# Editing a minibinder against 3-hydroxyacyl-ACP dehydratase

The target is 3-hydroxyacyl-ACP dehydratase from Flavihumibacter.

Target sequence: MILTGDFFTMQTLDKGDGMVKAGLLWNAEHPIFKGHFPGQPVVPGVCMIQLIQETLEQALDKPVQLISSSQIKFLHVIDPHQFPATDLLIQYSVNAMGTYQVSSTLQLGNTTFLKMNAVFSA

Starting binder: MKYLAEVEVKLDGKKYYLEFESEDGPPSIEEIMRKVQDTLEEKEGIPPPLLLINYPGMEINIKIRPIEQ

In silico complex, binder last:
């Protein structure tokens, strides 16, 4: 599943020192929202997780594979008309085996939509 | 190579455990989340696609490891 450039566009991407900051703009007219839900569009929770992986891959310029997650916490739904843009913060470290320990937050202002701690291999 | 995915879901003070095998590589995020949705529907009668609207406060833990073919 590839969401970047289709379901949302990455307006900004700043990276360095084990940190990735991305500004995301939702495509509120995307066909996914017709199925989720007529008259009340929301970003699917699976898409919130997938965009973290895709953003990390873009920042690292290589594919990654989820190995584990100690916590994925859903905190608030995203209506793309109420929240047309959101901010993703990814903090990561890499060990000698090329394994990435990742902490990420999807938010706008004082609203947090998702928090995720995960381990990816590259 | 086969992989085993072990998933714990917390929702409304309850915990749900599921596991499944993935043939030919580790499961995708989409595959994992579909299994979570199927489990919640089976055990609590929560119909799709309510997983995405009604679940603020849901927490998920995931472990994926290779297993013998």
């Amino acid at each position: 599943m590839i969401l970047t450039g289709d379901f949302f566009t990455m307006q900004t991407l700043d990276k360095g020192d084990g940190m990735v900051k991305a500004g995301l703009l939702w495509n509120a007219e995307h066909p996914i929202f017709k199925g989720h839900f007529p008259g009340q569009p929301v970003v699917p929770g699976v898409c919130m997780i997938q965009l973290i992986q895709e953003t990390l891959e873009q920042a690292l310029d290589k594919p990654v594979q989820l190995i584990s997650s100690s916590q994925i916490k859903f905190l608030h739904v995203i209506d793309p008309h109420q929240f047309p843009a959101t901010d993703l913060l990814i903090q990561y470290s890499v060990n000698a085996m090329g394994t990435y320990q990742v902490s990420s937050t999807l938010q706008l202002g004082n609203t947090t939509f998702l928090k995720m701690n995960a381990v990816f291999s590259a | 190579m086969k992989y085993l995915a072990e998933v714990e879901v917390k929702l409304d003070g309850k915990k749900y455990y599921l596991e499944f095998e993935s043939e030919d590589g580790p499961p995708s995020i989409e595959e994992i989340m579909r299994k979570v949705q199927d489990t919640l529907e089976e055990k609590e009668g929560i119909p799709p696609p309510l997983l995405l609207i009604n679940y603020p406060g849901m927490e998920i833990n995931i472990k994926i490891r290779p297993i013998e073919q």

Every structure and outcome here reflects how a computation pictures the interface, and none comes from an experiment.

## 1. P49R/N61K

What do two added positive charges, P49R/N61K, do to the starting binder? The modelled interface improves, and this design becomes the parent, the basis for further edits. In the binder's loop, arginine rests against target F37 as proline did, while strand position 61 still only grazes target S69 and S70. These contacts neither explain the gain nor single out either edit.

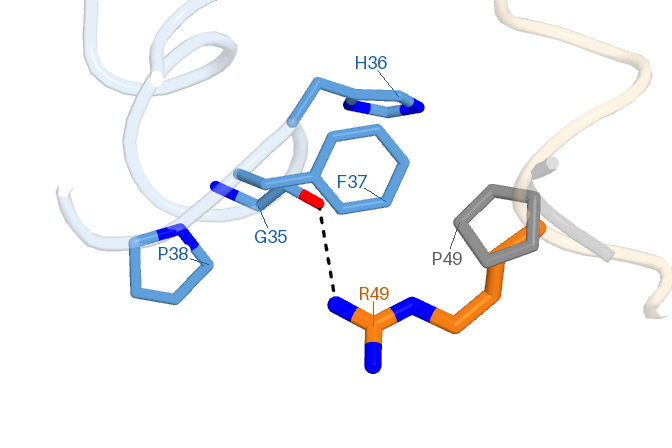
P49R near target H36 and F37, with the old side chain gray, the new one orange and target residues blue. Throughout, dashed lines are the polar contacts of just the one model drawn; the text follows the consensus of the predictions, so the two can differ.

## 2. N54H

How does the loop respond to N54H? The prediction hardly moves, so the parent stays. Histidine gives up asparagine's contacts with target G45 and F74, and binder L52 loses a backbone hydrogen bond to G45. Binder Y55 now meets both target residues, which may compensate.

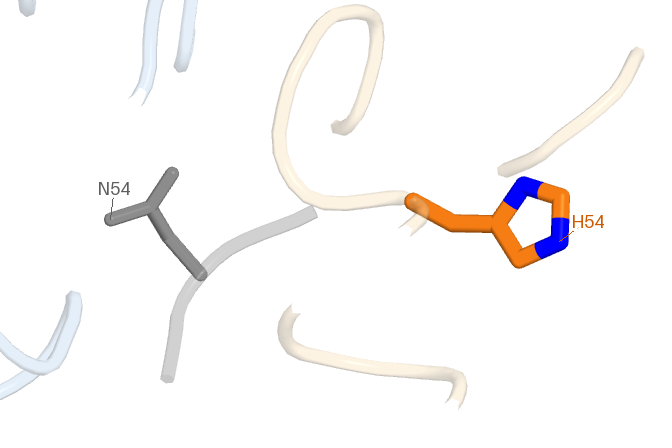
N54H, with the old binder overlaid on the new pose and no target residue close enough to draw.

## 3. L50Y/I53R/I60R

What if three aliphatic residues change through L50Y/I53R/I60R? The design comes out far behind in the prediction and is dropped. Loop position 50 has no stable contact either way. R53 keeps target F37 and hydrogen-bonds to Q40, but loses H36, V42 and P44. On the binder's strand, R60 still lies against target I72 and F74. A charge on that nonpolar patch is plausibly costly, though its effect is not isolated.

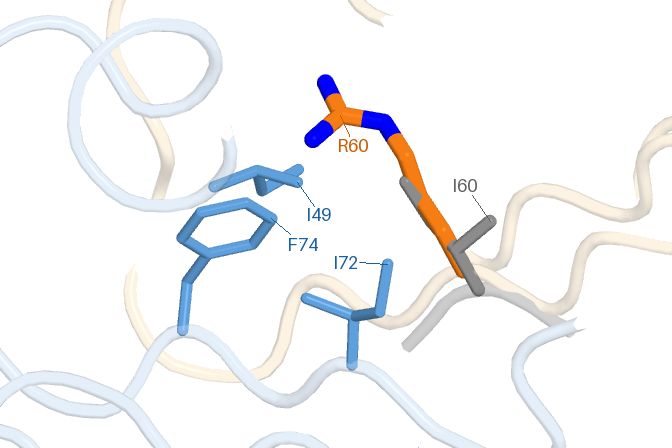
I60R beside target I49, I72 and F74.

## 4. I53P

Does stiffening the loop with I53P matter? The predicted effect is about neutral, and isoleucine stays. Position 53 trades target H36, F37, V42 and P44 for M48 and V77, while binder N54 leaves target F74. The loop seems to find another, comparable way to sit.

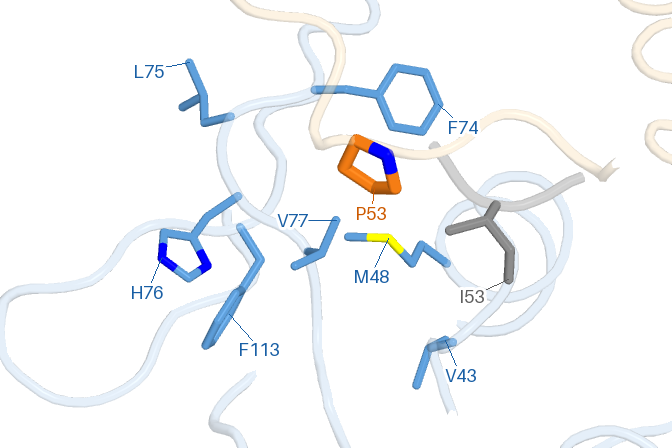
I53P near target M48, F74 and V77, with the old binder overlaid on the new pose.

## 5. L50P/L52P/I60L

What comes of L50P/L52P/I60L, two loop prolines and a leucine on the strand? The calculation favors the combination, and all three carry forward. Position 50, previously unengaged, reaches target H36, and binder L51 gains target I32 and H36. P52 nestles against target V46 and forms a backbone hydrogen bond with it. L60 preserves the contacts with target I72 and F74. The prolines may hold the loop in a fitting shape, but no edit can be credited alone.

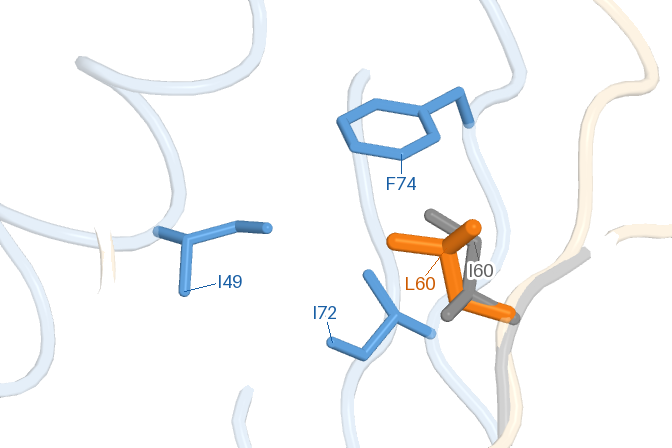
I60L beside target I49, I72 and F74.

## 6. R49L/P52L/K61T

Where does R49L/P52L/K61T lead? The modelled interface deteriorates, and the parent stands. Position 49 lets go of target F37, position 52 of target V46, and binder L51 and N54 lose hydrogen bonds. T61 gains one to the backbone of target S70, apparently too little to offset the loosened loop.

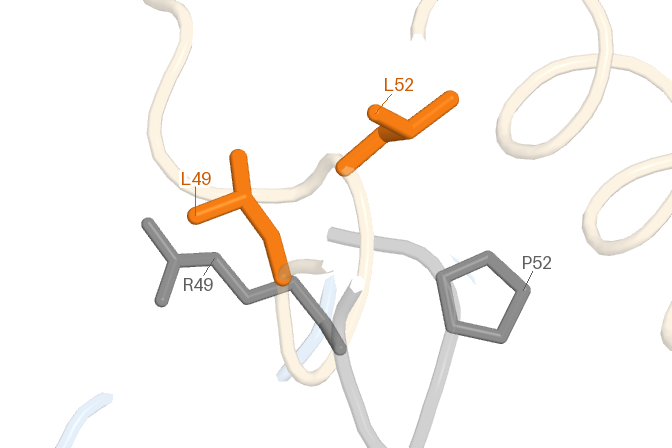
P52L and R49L, with the old binder overlaid on the new pose and no target residue in drawing range.

## 7. I62M

Does the more flexible side chain of I62M make a difference on the strand? Hardly any, by the model, so I62 remains. Methionine adds target S68 while retaining L66 and the backbone hydrogen bond with S69. Either hydrophobic residue seems to serve.

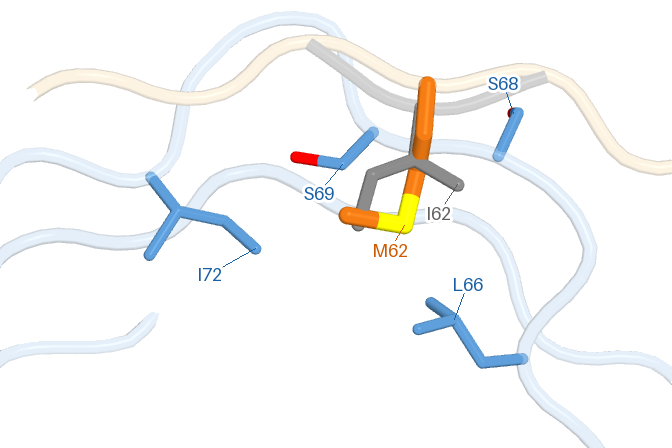
I62M among target L66, S68, S69 and I72.

## 8. I29E

What happens when I29E puts an acid on the binder's helix? The predicted effect is negative, and the edit is discarded. Glutamate still touches target I49 and Q53 and hydrogen-bonds to the backbone of Q50, while binder E30 gains target V46. Stripping water from a charge beside nonpolar I49 probably costs more than these contacts return.

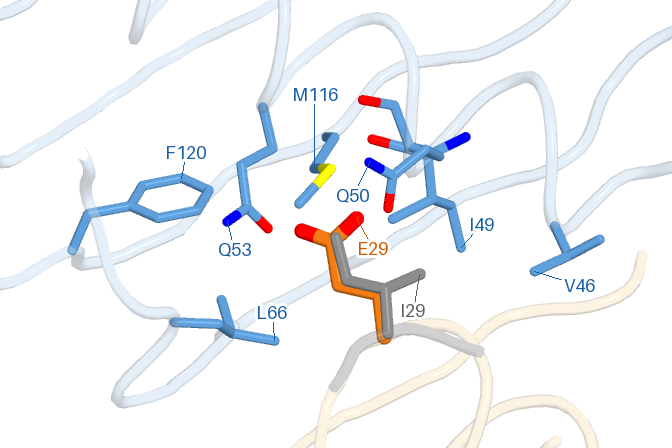
I29E facing target I49, Q50 and Q53.

## 9. A5T

And A5T, on the binder's first strand? It draws level with the parent in the prediction and is not kept. Neither alanine nor threonine has a lasting contact with the target, which fits the lack of change.

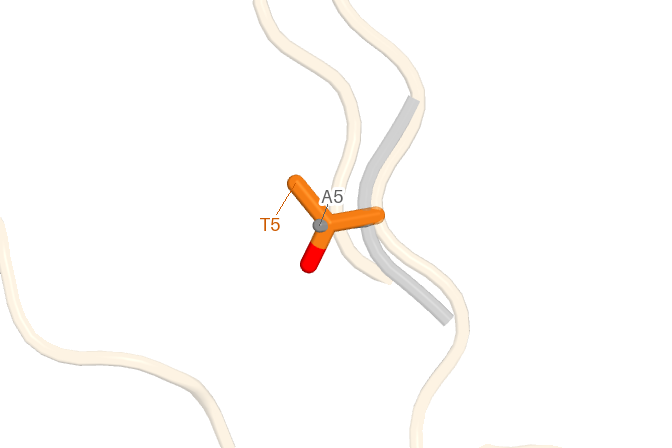
A5T, with no target residue near enough to show.

## 10. N54A

What does trimming a loop side chain with N54A do? The design is more likely to bind, by the model, and becomes the parent. Alanine keeps target F74 but gives up asparagine's contact with target G45, including a hydrogen bond to its backbone. A methyl group may suit this spot beside an aromatic ring better than an amide that must shed water, or the bulkier histidine, which fails to settle there.

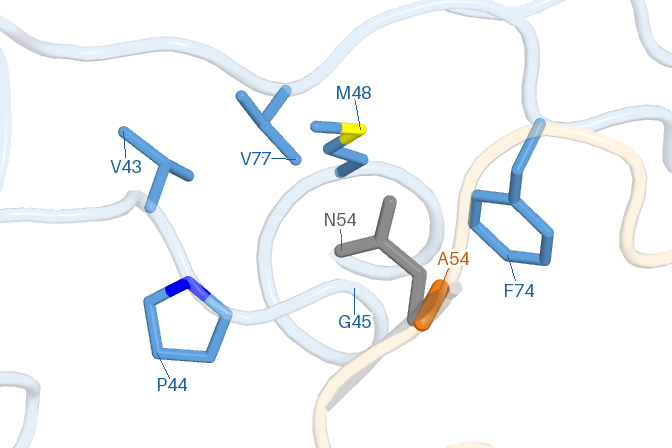
N54A near target P44, G45 and F74.

## 11. S28T/L51F/A54N

How does the parent take S28T/L51F/A54N, all in loops? The calculation strongly disfavors the set, and none is retained. Position 28 has no steady partner before or after. F51 keeps only target H36, losing I32, P44 and the hydrogen bond to H36, and binder P52 loses its backbone bond with target V46. N54 regains its bond to target G45 but reverses a favorable edit. The rigid phenyl ring may add to the damage by displacing the loop.

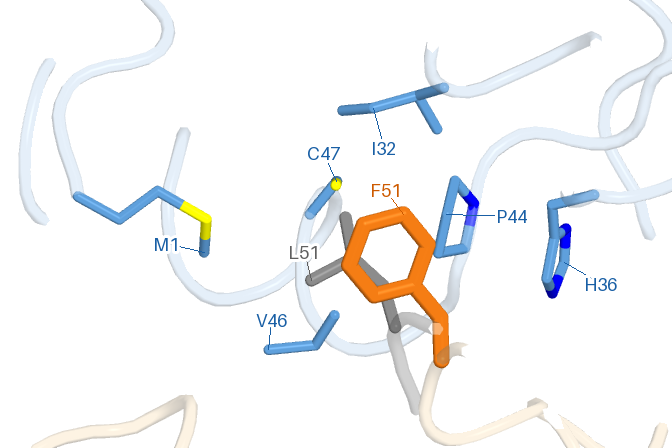
L51F among target I32, H36, P44 and V46.

## 12. E30Q/M58A

What about E30Q on the helix together with M58A on the strand? The pair falls behind in the prediction and is set aside. Position 30 still touches target M1. A58 keeps the backbone hydrogen bond with target F74 but no longer covers its ring, and binder I53 loses target P44. The missing methionine is the likelier cause, though it is not tested alone.

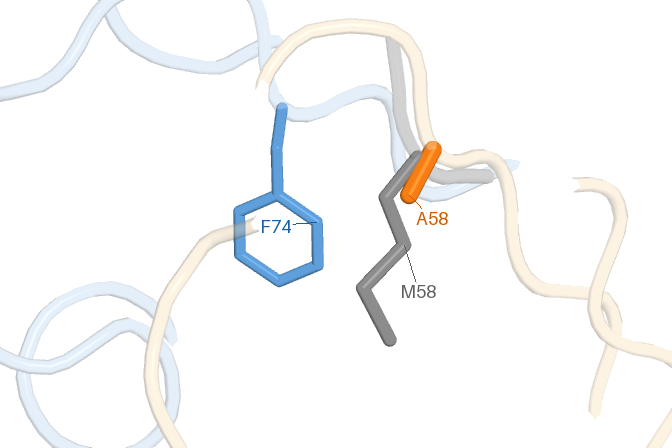
M58A next to target F74.

## 13. E30D/L51M

Do E30D/L51M, a shorter acid and a longer hydrophobic residue, shift the balance? The computed result is much the same, leaving the parent in place. D30 retains target M1. M51 preserves leucine's contacts and adds target M1, V46 and C47. A flexible chain seems to fit where phenylalanine does not, yet touching more residues brings no evident gain.

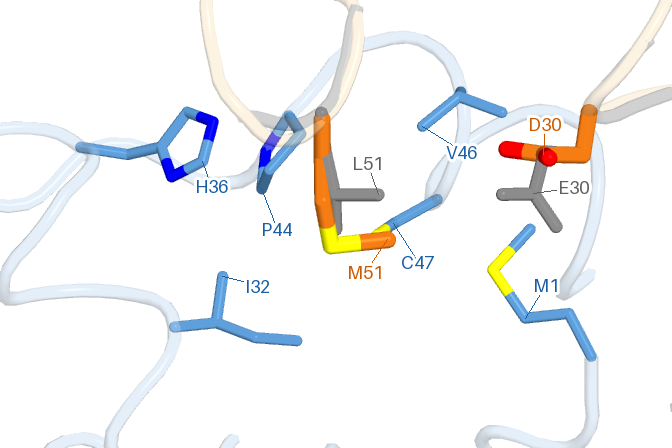
L51M and E30D with target M1, I32, H36, P44, V46 and C47.

## 14. I29Y

How does an aromatic ring fare on the helix, in I29Y? The model makes this design less likely to bind, so isoleucine stays. Tyrosine keeps target I49 and Q53, adds Q50 and L66, and hydrogen-bonds to Q53. However, binder I64 loses its packing against target I67, suggesting that the extra bulk disturbs the neighboring strand.

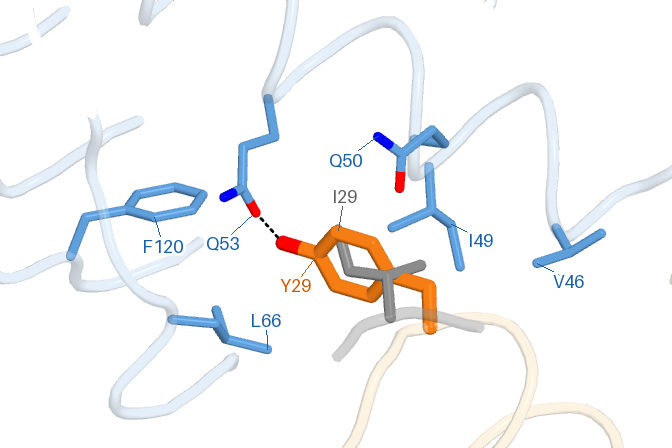
I29Y among target I49, Q50, Q53 and L66.

## 15. I64V

What follows when I64V shortens a strand side chain by one carbon? The modelled interface is about as good as before, and the parent is unchanged. Valine loses target L66 but keeps both packing and backbone pairing with I67, which appears sufficient.

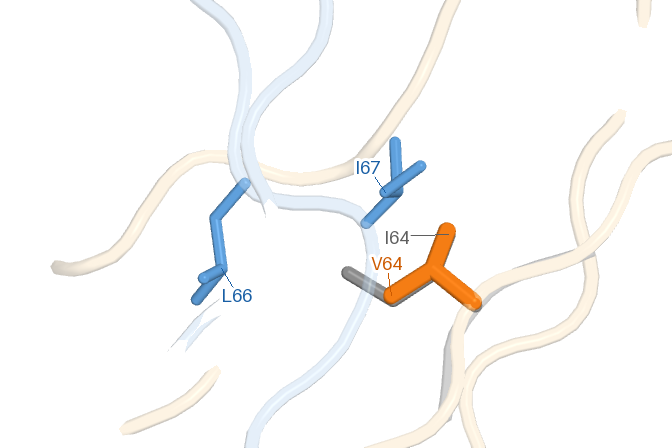
I64V beside target L66 and I67.

## 16. E59P

What does proline do within that strand, as E59P? Its predicted effect is negative, and it is left out. Glutamate's hydrogen bond to target Q71 and contact with K73 give way to a faint brush with I72. Binder M58 loses its hold on target F74, and binder P52 its backbone bond with target G45. Proline restricts the backbone and lacks an amide hydrogen, so it probably distorts the strand pairing.

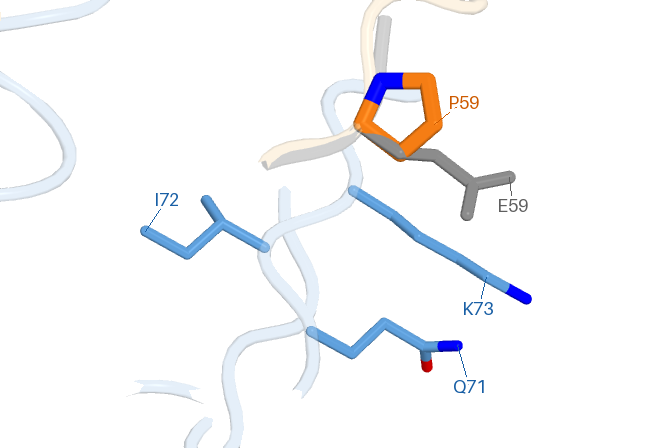
E59P opposite target Q71, I72 and K73.

## 17. R49F

Does R49F, offering the target an aromatic partner in the loop, change anything? The calculation shows no real preference, and R49 remains. Both side chains lean on target F37, although binder I53 slips from target P44. The positive charge seems dispensable.

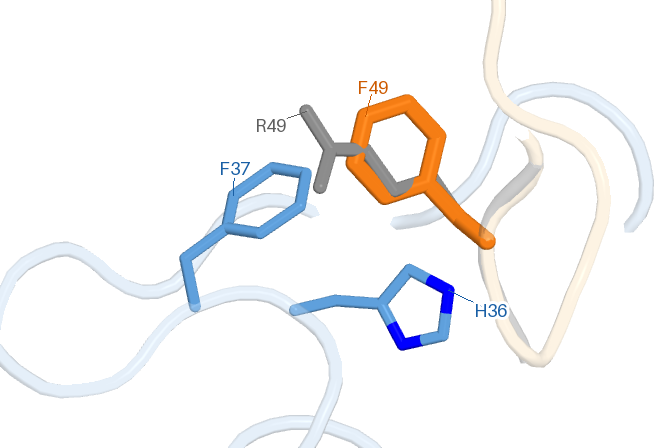
R49F near target H36 and F37.

## 18. P26G/K63R

What results from P26G in a loop and K63R on the strand? The prediction is essentially unchanged, and neither is adopted. Glycine only skims target Q65, where proline sat closely, and position 63 remains at the fringe of target I67 and S68. Both sites appear peripheral.

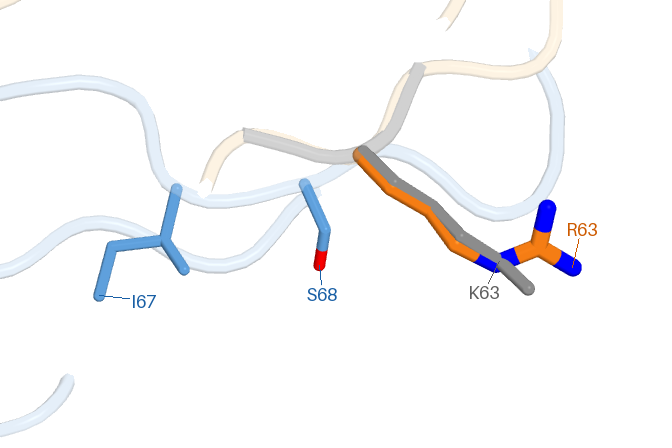
K63R beside target I67 and S68.

## What this target wants

The best design carries P49R/L50P/L52P/N54A/I60L/N61K. It comes out far ahead of the start in the prediction, with a confidently modelled interface.

Final binder: MKYLAEVEVKLDGKKYYLEFESEDGPPSIEEIMRKVQDTLEEKEGIPPRPLPIAYPGMELKIKIRPIEQ

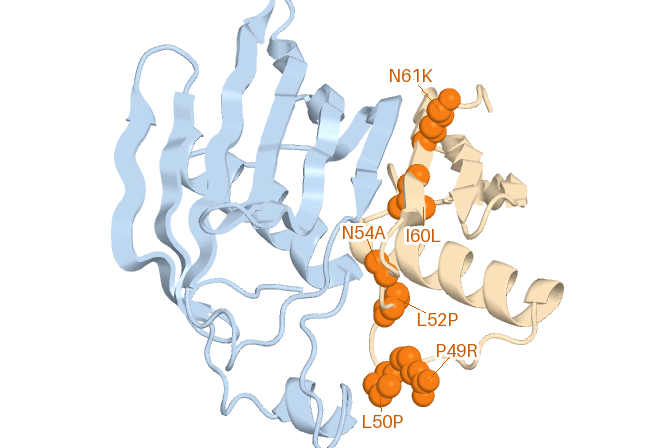
The final complex, with the target pale blue, the binder pale orange and side chains that differ from the start as orange spheres.

The predictions favor a binder strand, residues 57 to 64, whose backbone pairs with target I67, S69, I72 and F74. Its packing side chains are hydrophobic: methionine at 58, leucine or isoleucine at 60, isoleucine or methionine at 62, and isoleucine or valine at 64. Binder E59 supplies a polar partner for target Q71 and K73.

In the binder's loop, they favor arginine or phenylalanine at 49 against target F37, prolines at 50 and 52 flanking leucine or methionine at 51, and a small alanine at 54 beside target F74. On the helix, binder I29 and M33 cover target I49, with isoleucine preferred at 29 over glutamate or tyrosine.

The calculations argue against proline at binder position 59 and, less certainly because other edits accompany them, against arginine at 53 or 60, phenylalanine at 51, leucine at 49 or 52, and alanine at 58. Overall, they favor snug nonpolar contacts and intact backbone pairing over extra side-chain hydrogen bonds.